The target is a DUF2442 domain-containing protein from Gammaproteobacteria.

Target sequence: MTARLIAAWPLERYQIWLAYADGTEGAVDLEDQLAPWSLEPLRDLREFRRLKLDRGQNLLVWPNGIELDPTVLHREIKLRRRRKRVGFR

Starting minibinder: QYYFNLEGLDQDDPEAAELFVELYRAARAELEASGEVDPEEASPDTPEKIDARMQELYREYRRRRAQ

Modelled complex:
Amino acid sequence: MTARLIAAWPLERYQIWLAYADGTEGAVDLEDQLAPWSLEPLRDLREFRRLKLDRGQNLLVWPNGIELDPTVLHREIKLRRRRKRVGFR
Amino acid sequence: QYYFNLEGLDQDDPEAAELFVELYRAARAELEASGEVDPEEASPDTPEKIDARMQELYREYRRRRAQ
């Protein structure tokens, strides 16, 4: 099942807050993911903060045309927020 | 809709992030309590329901501040 984003909002620097349809929410830091030269335009924080959520494609998008698939970020958040695994299997 | 936003909420305002997150959590909590959103399993319309409720709560927030 593809993890659908409900909401995305920029935080400090390269951090963004994400909320998914299954109730997962959290902040992720994208700084390390902006290292490739093709993504260098997003290292300008003014450009980075203009992120948007394309609900139809389930993508994070920026006005300069860069797109990011949030599915990997969903797993990262779930791994840090394992409180829902409370002993019952 | 191309992306979700709350009209007039400035992405560069540090307080805006706190408000945005609070509105989301409030909207989701209400819908979970009413049974309209399953707390553990997404349905195809879950994003739209939460979006609509966030918009309502945001409009109420702005109305109260305008008084």
């Amino acid at each position: 099942m593809t993890a659908r984003l409900i909401a995305a909002w920029p935080l400090e620097r390269y951090q963004i807050w994400l909320a998914y349809a299954d109730g997962t929410e959290g902040a992720v830091d994208l700084e390390d993911q902006l290292a490739p030269w093709s993504l260098e335009p997003l290292r300008d924080l003014r450009e980075f903060r203009r992120l948007k959520l394309d609900r139809g494609q389930n993508l994070l998008v920026w006005p300069n045309g860069i797109e990011l698939d949030p599915t990997v970020l969903h797993r990262e958040i779930k791994l840090r927020r394992r409180r829902k695994r409370v002993g019952f299997r | 809709q191309y992306y979700f936003n709350l009209e007039g909420l400035d992405q560069d305002d540090p307080e805006a992030a706190e408000l945005f997150v609070e509105l989301y959590r409030a909207a989701r909590a209400e819908l979970e309590a009413s049974g309209e959103v399953d707390p553990e399993e997404a349905s195809p319309d879950t994003p739209e329901k939460i979006d609509a409720r966030m918009q309502e709560l945001y409009r109420e927030y702005r109305r109260r501040r305008a008084q």

All structures and binding effects described here are computed predictions, not laboratory measurements.

Round 1. What happens when the starting binder receives N5→S and P47→L? Its loop residue N5 has no steady target contact, while P47, in helix 2, rests against target I6 and A21.

Result: The pair is predicted to be very damaging, and the model cannot place the binder with confidence. Leucine may fit poorly where the compact, rigid proline sat, but either substitution could be responsible. The starting design remains the parent sequence, the best so far, on which each round builds.

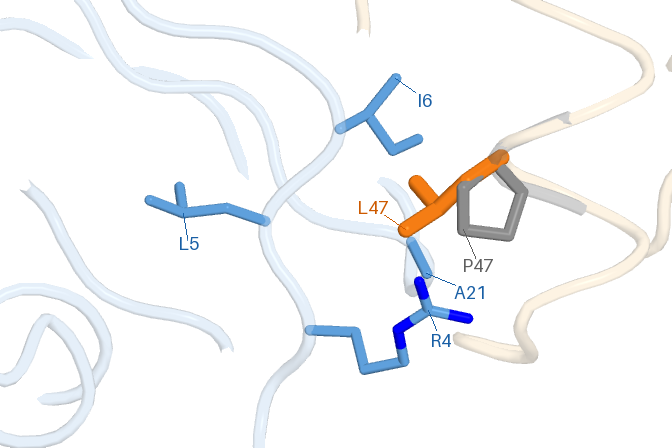
Binder P47→L near target I6 and A21, with the variant laid onto the earlier pose (old side chain gray, new one orange, target residues blue). Here and below, any dashes link polar atoms that lie close in one sampled model; the description keeps to bonds found in a majority of the models.

Round 2. How does A42→P affect the binder? This loop alanine lies against target A21.

Result: Predicted binding is essentially unchanged, so the parent sequence stays. Proline keeps the A21 contact and also reaches target D22, suggesting that the loop can accommodate its ring.

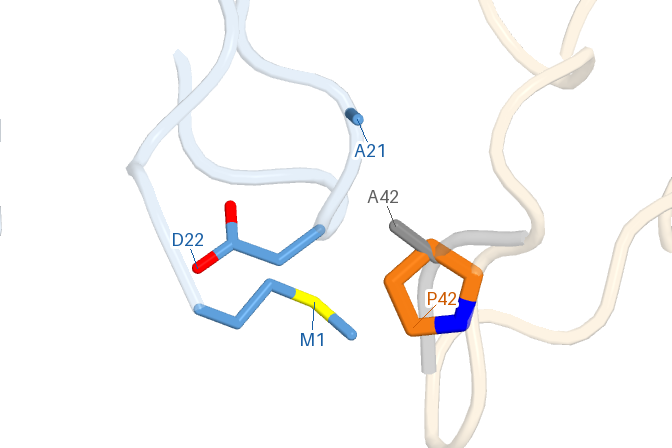
Binder A42→P beside target M1, A21 and D22.

Round 3. What do N5→W, L9→R and R25→F do together? In the binder's opening loop, N5 makes no lasting contact and L9 leans on target W9. Binder R25, in helix 1, forms a salt bridge with target E25.

Result: The variant is less likely to bind, by the model, and is dropped. It adopts a different pose, with binder F25 against target I6 and R55, binder W5 grazing target E25, and binder R9 unengaged. Losing both a charge pair and a hydrophobic contact may undermine the original placement.

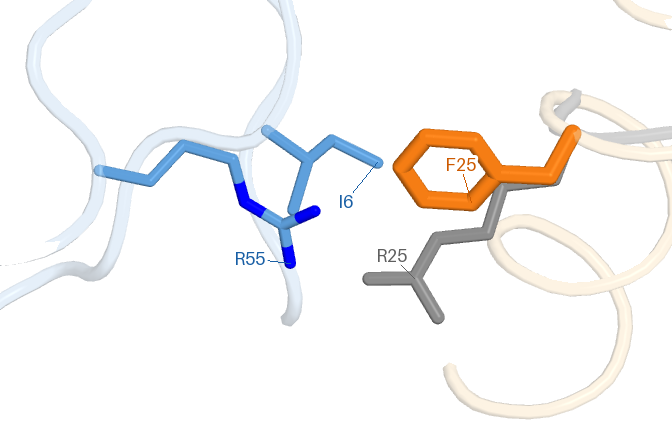
Binder R25→F with target I6 and R55, the old binder laid onto the new pose.

Round 4. What follows from L9→Q and E40→A? Binder L9 touches target W9, whereas E40, another loop residue, has no regular partner on the target.

Result: The pair is predicted to be tolerated, with no clear gain, and is not kept. Neither new side chain holds a contact, although binder R28 gains a hydrogen bond to the backbone of target Y20. The leucine's contact with W9 therefore seems dispensable.

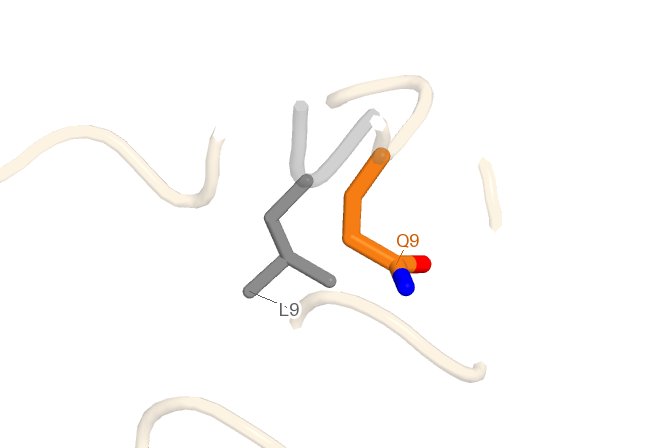
Binder L9→Q, the old binder laid onto the new pose, with no target residue close enough to draw.

Round 5. What is the effect of R28→H? From binder helix 1, this arginine hydrogen-bonds to the backbone of target A21.

Result: The calculation strongly disfavors it, and the parent sequence stands. Histidine meets target G23 but loses the hydrogen bond. Binder Y24 picks up target E25, while binder Y3, I50 and D51 let go of target K52, I6 and R55, respectively. Arginine's long reach to the backbone probably helps seat the whole binder.

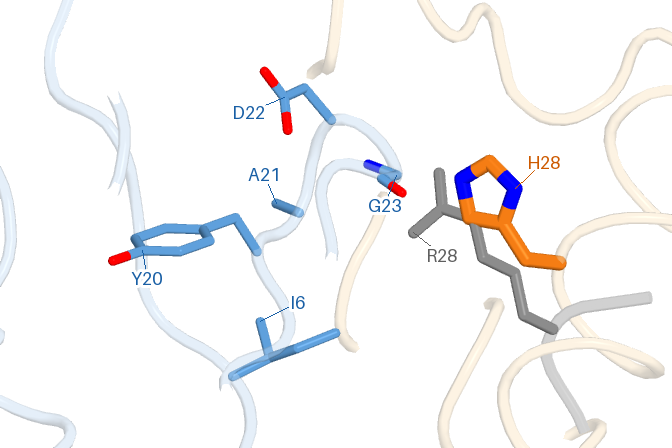
Binder R28→H near target Y20, A21, D22 and G23.

Round 6. How does the binder fare with Q11→M? This loop glutamine sits against target W9 and P10 and makes a backbone hydrogen bond to target R49.

Result: Predicted binding is sharply reduced, no reliable pose emerges, and the substitution is discarded. Methionine is similar in size but has no side-chain amide, so glutamine's polarity may help shape this loop. Losing a backbone bond is not an automatic consequence of the swap.

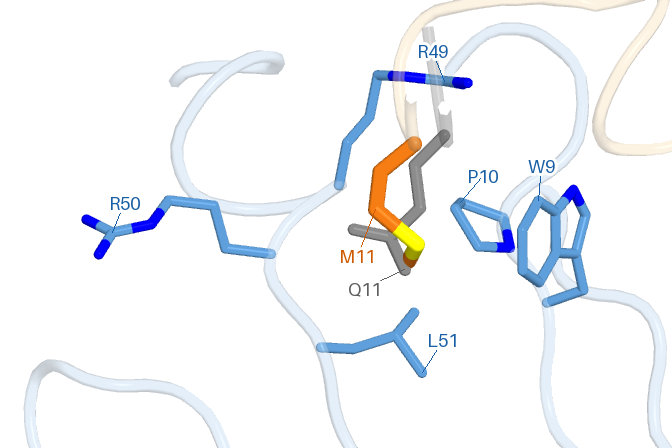
Binder Q11→M with target W9, P10 and R49.

Round 7. What comes of combining Y3→D, F20→A and V21→E? Binder Y3, in the opening loop, contacts target K52 and L53 and pairs backbones with L53. In binder helix 1, F20 covers target A7, W9 and W17, and V21 also meets W17.

Result: This combination is predicted to impair binding severely, leaving no trustworthy pose, and is rejected. Removing aromatic rings and placing a charge beside a tryptophan plausibly spoils the hydrophobic fit, though the individual costs are unknown.

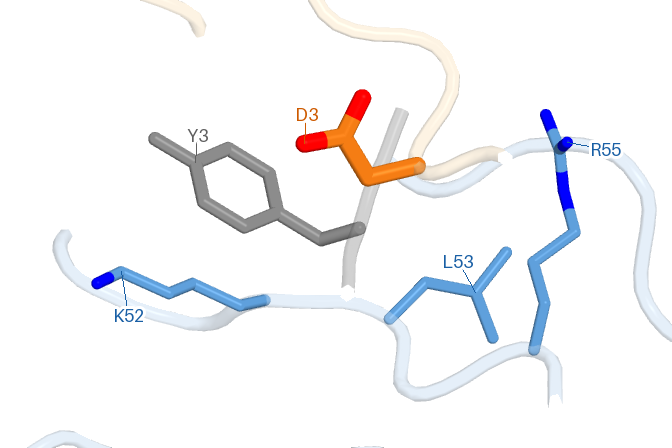
Binder Y3→D near target K52, L53 and R55, the variant laid onto the earlier pose.

Round 8. What about D10→R with A16→Q? Binder D10, in the loop, and A16, in helix 1, each just brush target W9.

Result: By the model, the variant is far less likely to bind, with no dependable placement, so it is set aside. Such faint contacts do not explain the loss. One possibility is that reversing the charge at position 10 disturbs the loop near target R49.

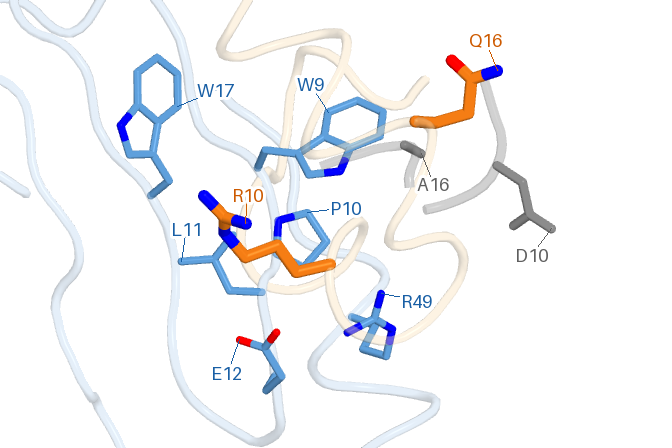
Binder D10→R and A16→Q near target W9, P10 and R49, the variant laid onto the earlier pose.

Round 9. What does V21→I do? The valine, in binder helix 1, nestles against target W17.

Result: The substitution is predicted to be advantageous and enters the parent sequence. Isoleucine keeps the same partner, and its extra carbon probably fills the space against the tryptophan ring more fully.

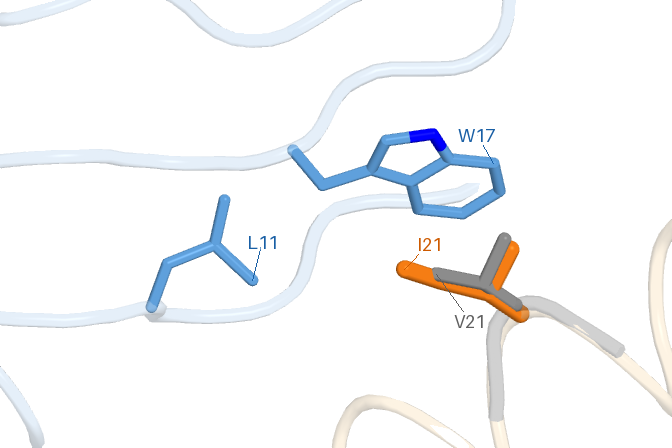
Binder V21→I beside target L11 and W17.

Round 10. How do E18→A, P39→K and A42→P perform as a set? Binder E18, in helix 1, has no consistent target contact. In the loop that follows, P39 skims target D22 and A42 touches target A21.

Result: Predicted binding is improved, and all three are carried forward. Their own contacts hardly change, but binder R28 adds a hydrogen bond to the backbone of target Y20. That bond also appeared without benefit in round 4, and A42→P alone was neutral. Alanine may steady the helix, or lysine may suit the acidic D22, but the contacts leave the gain unexplained.

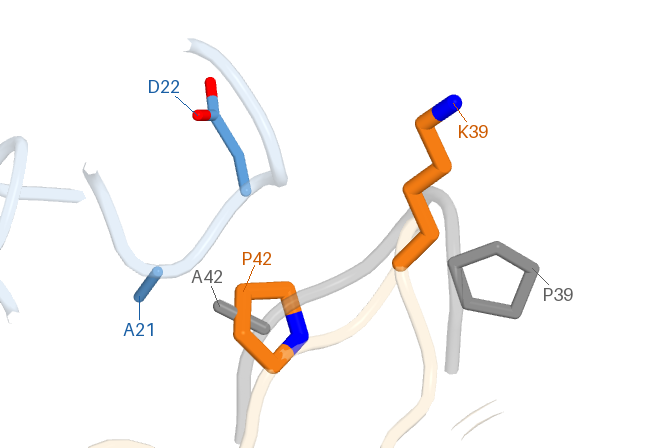
Binder A42→P and P39→K near target A21 and D22.

Round 11. What happens with Y3→E, L9→M and F20→A? Binder Y3 now rests on target L53 and D54, L9 on target W9, and F20 on target A7, W9 and W17.

Result: The set is disfavored by the calculation and is not retained. Binder E3 only grazes target L51, K52 and L53, while M9 still reaches target W9. Binder A20 keeps W9 alone, and binder A16 loses its hold on that tryptophan. Alanine is probably too small to replace the phenylalanine ring, though the weaker contact at position 3 may contribute.

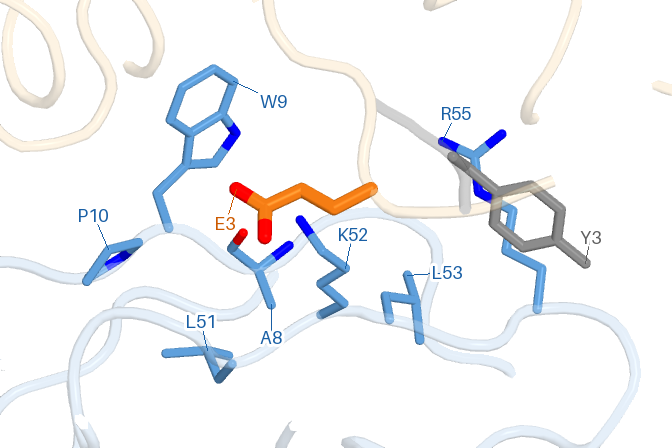
Binder Y3→E near target L51, K52 and L53.

Round 12. What is the outcome of Y3→Q with A16→D? Binder Y3 lies against target L53 and D54, and binder A16 against target W9.

Result: The pair is predicted to improve binding and joins the parent sequence. Binder Q3 contacts target A7 and L53, hydrogen-bonds to the backbone of target A8, and pairs backbones with L53. Binder D16 only skims target W9. Elsewhere, binder Q1 gains a backbone-to-backbone bond with target R55, and binder Y24 settles on target I6. The glutamine amide may fasten the binder's N-terminus along the target's strands, although its effect is not separated from that of D16.

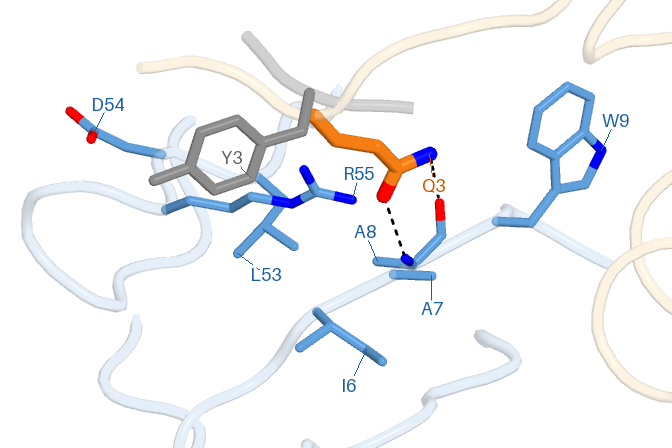
Binder Y3→Q among target A7, A8, L53 and R55.

Round 13. How does the design respond to D12→W, Y24→I and P47→W? Binder loop residue D12 forms a salt bridge with target R49. Binder Y24, in helix 1, spans target I6, W17 and A19, and binder P47 meets target I6 and R55.

Result: Predicted binding is greatly reduced, the model settles on no convincing pose, and the variant is abandoned. The loss of a charge pair, the loss of a broad ring, or crowding where proline sat could each be to blame.

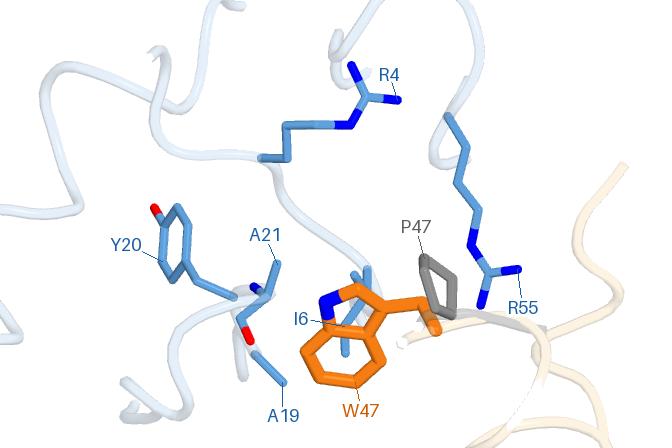
Binder P47→W near target I6, A21 and R55, the variant laid onto the earlier pose.

Round 14. What do Q3→Y and D51→K bring about? Binder Q3 touches target A7 and L53 and bonds to the backbones of target A8 and L53. Binder D51, in helix 2, forms a salt bridge with target R55.

Result: The calculation heavily disfavors the pair, leaving the parent sequence in place. Neither new residue keeps a steady contact. Binder Y2 finds target R55, and binder N5 and A17 find target W9, but binder Q1, Y24 and R25 lose contacts with target R55, I6 and E25, respectively. Tyrosine served at position 3 in earlier parents, so repulsion between the new lysine and R55 is a plausible contributor.

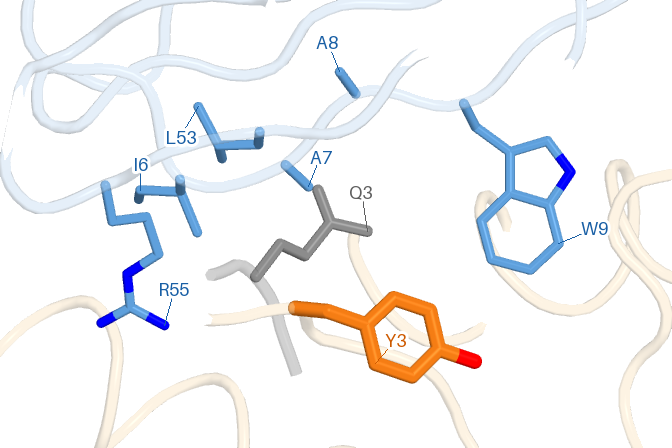
Binder Q3→Y near target A7, A8, L53 and R55.

Round 15. What results from Q3→E, F20→A and D51→A? Binder Q3 bonds to the backbones of target A8 and L53, F20 covers target A7, W9 and W17, and D51 pairs with target R55.

Result: These substitutions are predicted to be highly damaging and are not adopted. Binder E3 takes over the salt bridge to target R55 as A51 disengages, and A20 retains only target W9. Binder F4 meets target I6 and A7, but binder Q1, Y24 and R28 lose their links to target R55, I6 and Y20. A relocated salt bridge apparently cannot make up for the lost backbone bonds and aromatic cover.

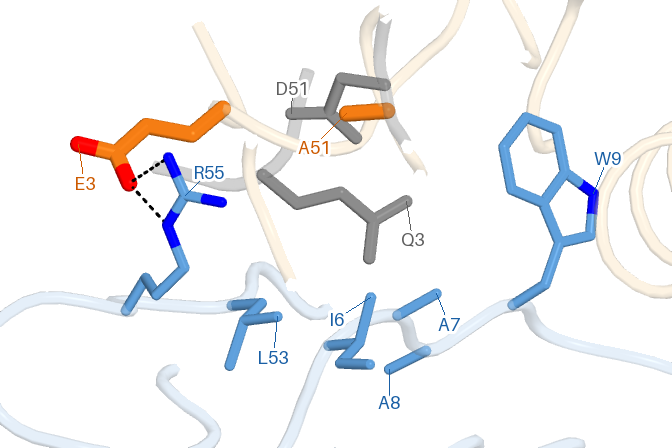
Binder Q3→E and D51→A near target A8, L53 and R55.

Round 16. What is the effect of K39→R? This binder loop lysine makes only glancing contact with target D22.

Result: The swap is predicted to be tolerated without clear benefit, so lysine stays. Arginine lies against target D22 and G23 and hydrogen-bonds to the G23 backbone. These added contacts may be too exposed to water to matter much.

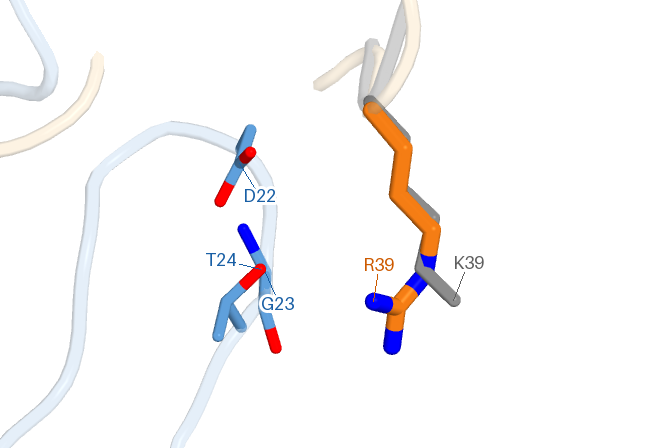
Binder K39→R beside target D22, G23 and T24.

Round 17. How does R28→Y compare with the parent sequence? Binder R28 now hydrogen-bonds to the backbones of target Y20 and A21 and touches target G23.

Result: The variant is less likely to bind, by the model, and arginine remains. Tyrosine contacts target A21 and G23 and bonds to both backbones, but misses Y20. Binder K39 moves against target D22, while binder R25 loses its packing with target E25. Arginine's flexible, positively charged side chain probably suits these backbone carbonyls better than a rigid ring.

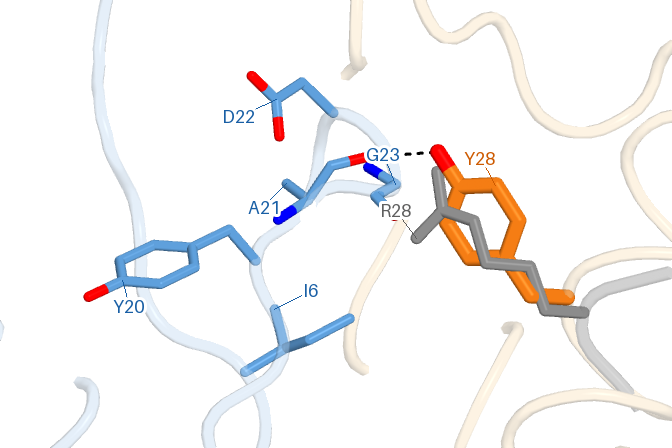
Binder R28→Y near target Y20, A21 and G23.

Round 18. What happens when N5→A, F20→H and R28→N are combined? Binder N5 lightly touches target W9, F20 covers target A7, W9 and W17, and R28 bonds to the backbones of target Y20 and A21.

Result: The combination is predicted to impair binding markedly and is not kept. Binder A5 has no steady contact, H20 keeps only target W9, and N28 merely grazes target G23. Binder Y24 gains packing with target E25 as binder R25 loses it, and binder Q11 and K39 engage the target's R49 backbone and D22, respectively. Histidine is likely too small and polar for the tryptophan patch, and asparagine too short for arginine's role, but neither is tested alone.

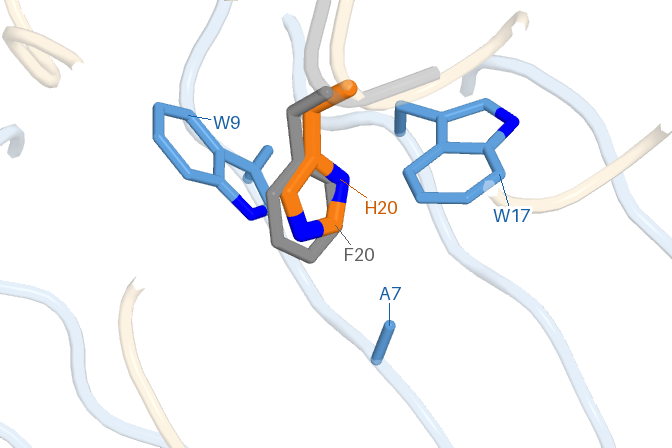
Binder F20→H with target A7, W9 and W17.

The best design is the one from round 12, carrying Y3→Q, A16→D, E18→A, V21→I, P39→K and A42→P. The model gives it a confident interface and finds it far more likely to bind than the start.

Final sequence: QYQFNLEGLDQDDPEDAALFIELYRAARAELEASGEVDKEEPSPDTPEKIDARMQELYREYRRRRAQ

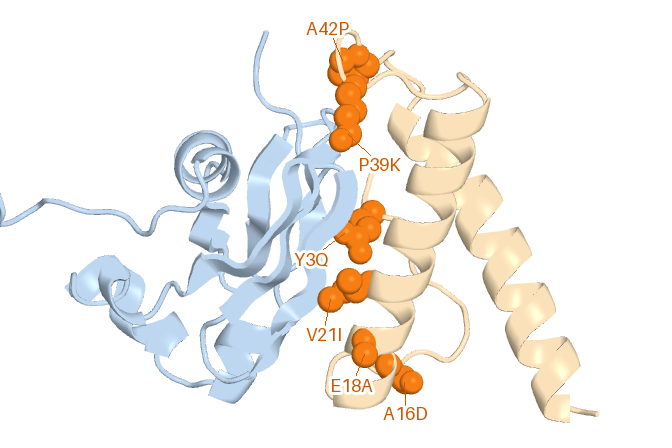
The final complex, with the target pale blue, the binder pale orange, and side chains that differ from the start as orange spheres.

The predictions favor a binder that covers the target's hydrophobic strand surface of I6, A7, W9, W17 and A19. Binder helix 1 does this with aromatic rings at positions 20 and 24 and an aliphatic side chain at 21, where isoleucine is preferred to valine.

Around that patch, the calculations favor specific polar residues. Binder Q11 belongs beside target W9 and P10, and binder R28 against the backbones of target Y20 and A21, both supported by single substitutions. Binder Q3, bonded to the backbones of target A8 and L53, is favored in combination with D16. The best design also keeps salt bridges from binder D12, R25 and D51 to target R49, E25 and R55, respectively, and a compact proline at 47 against target I6, though these were only altered alongside other positions.

The model suggests avoiding methionine at binder position 11 and histidine or tyrosine at 28. With less certainty, it argues against small or polar residues at 20, acids at 3 and 21, bulk at 47, and removing the negative charge at 51. Binder positions 9, 39, 40 and 42 appear more forgiving, and extra contacts at 39 or 42 do not by themselves improve predicted binding.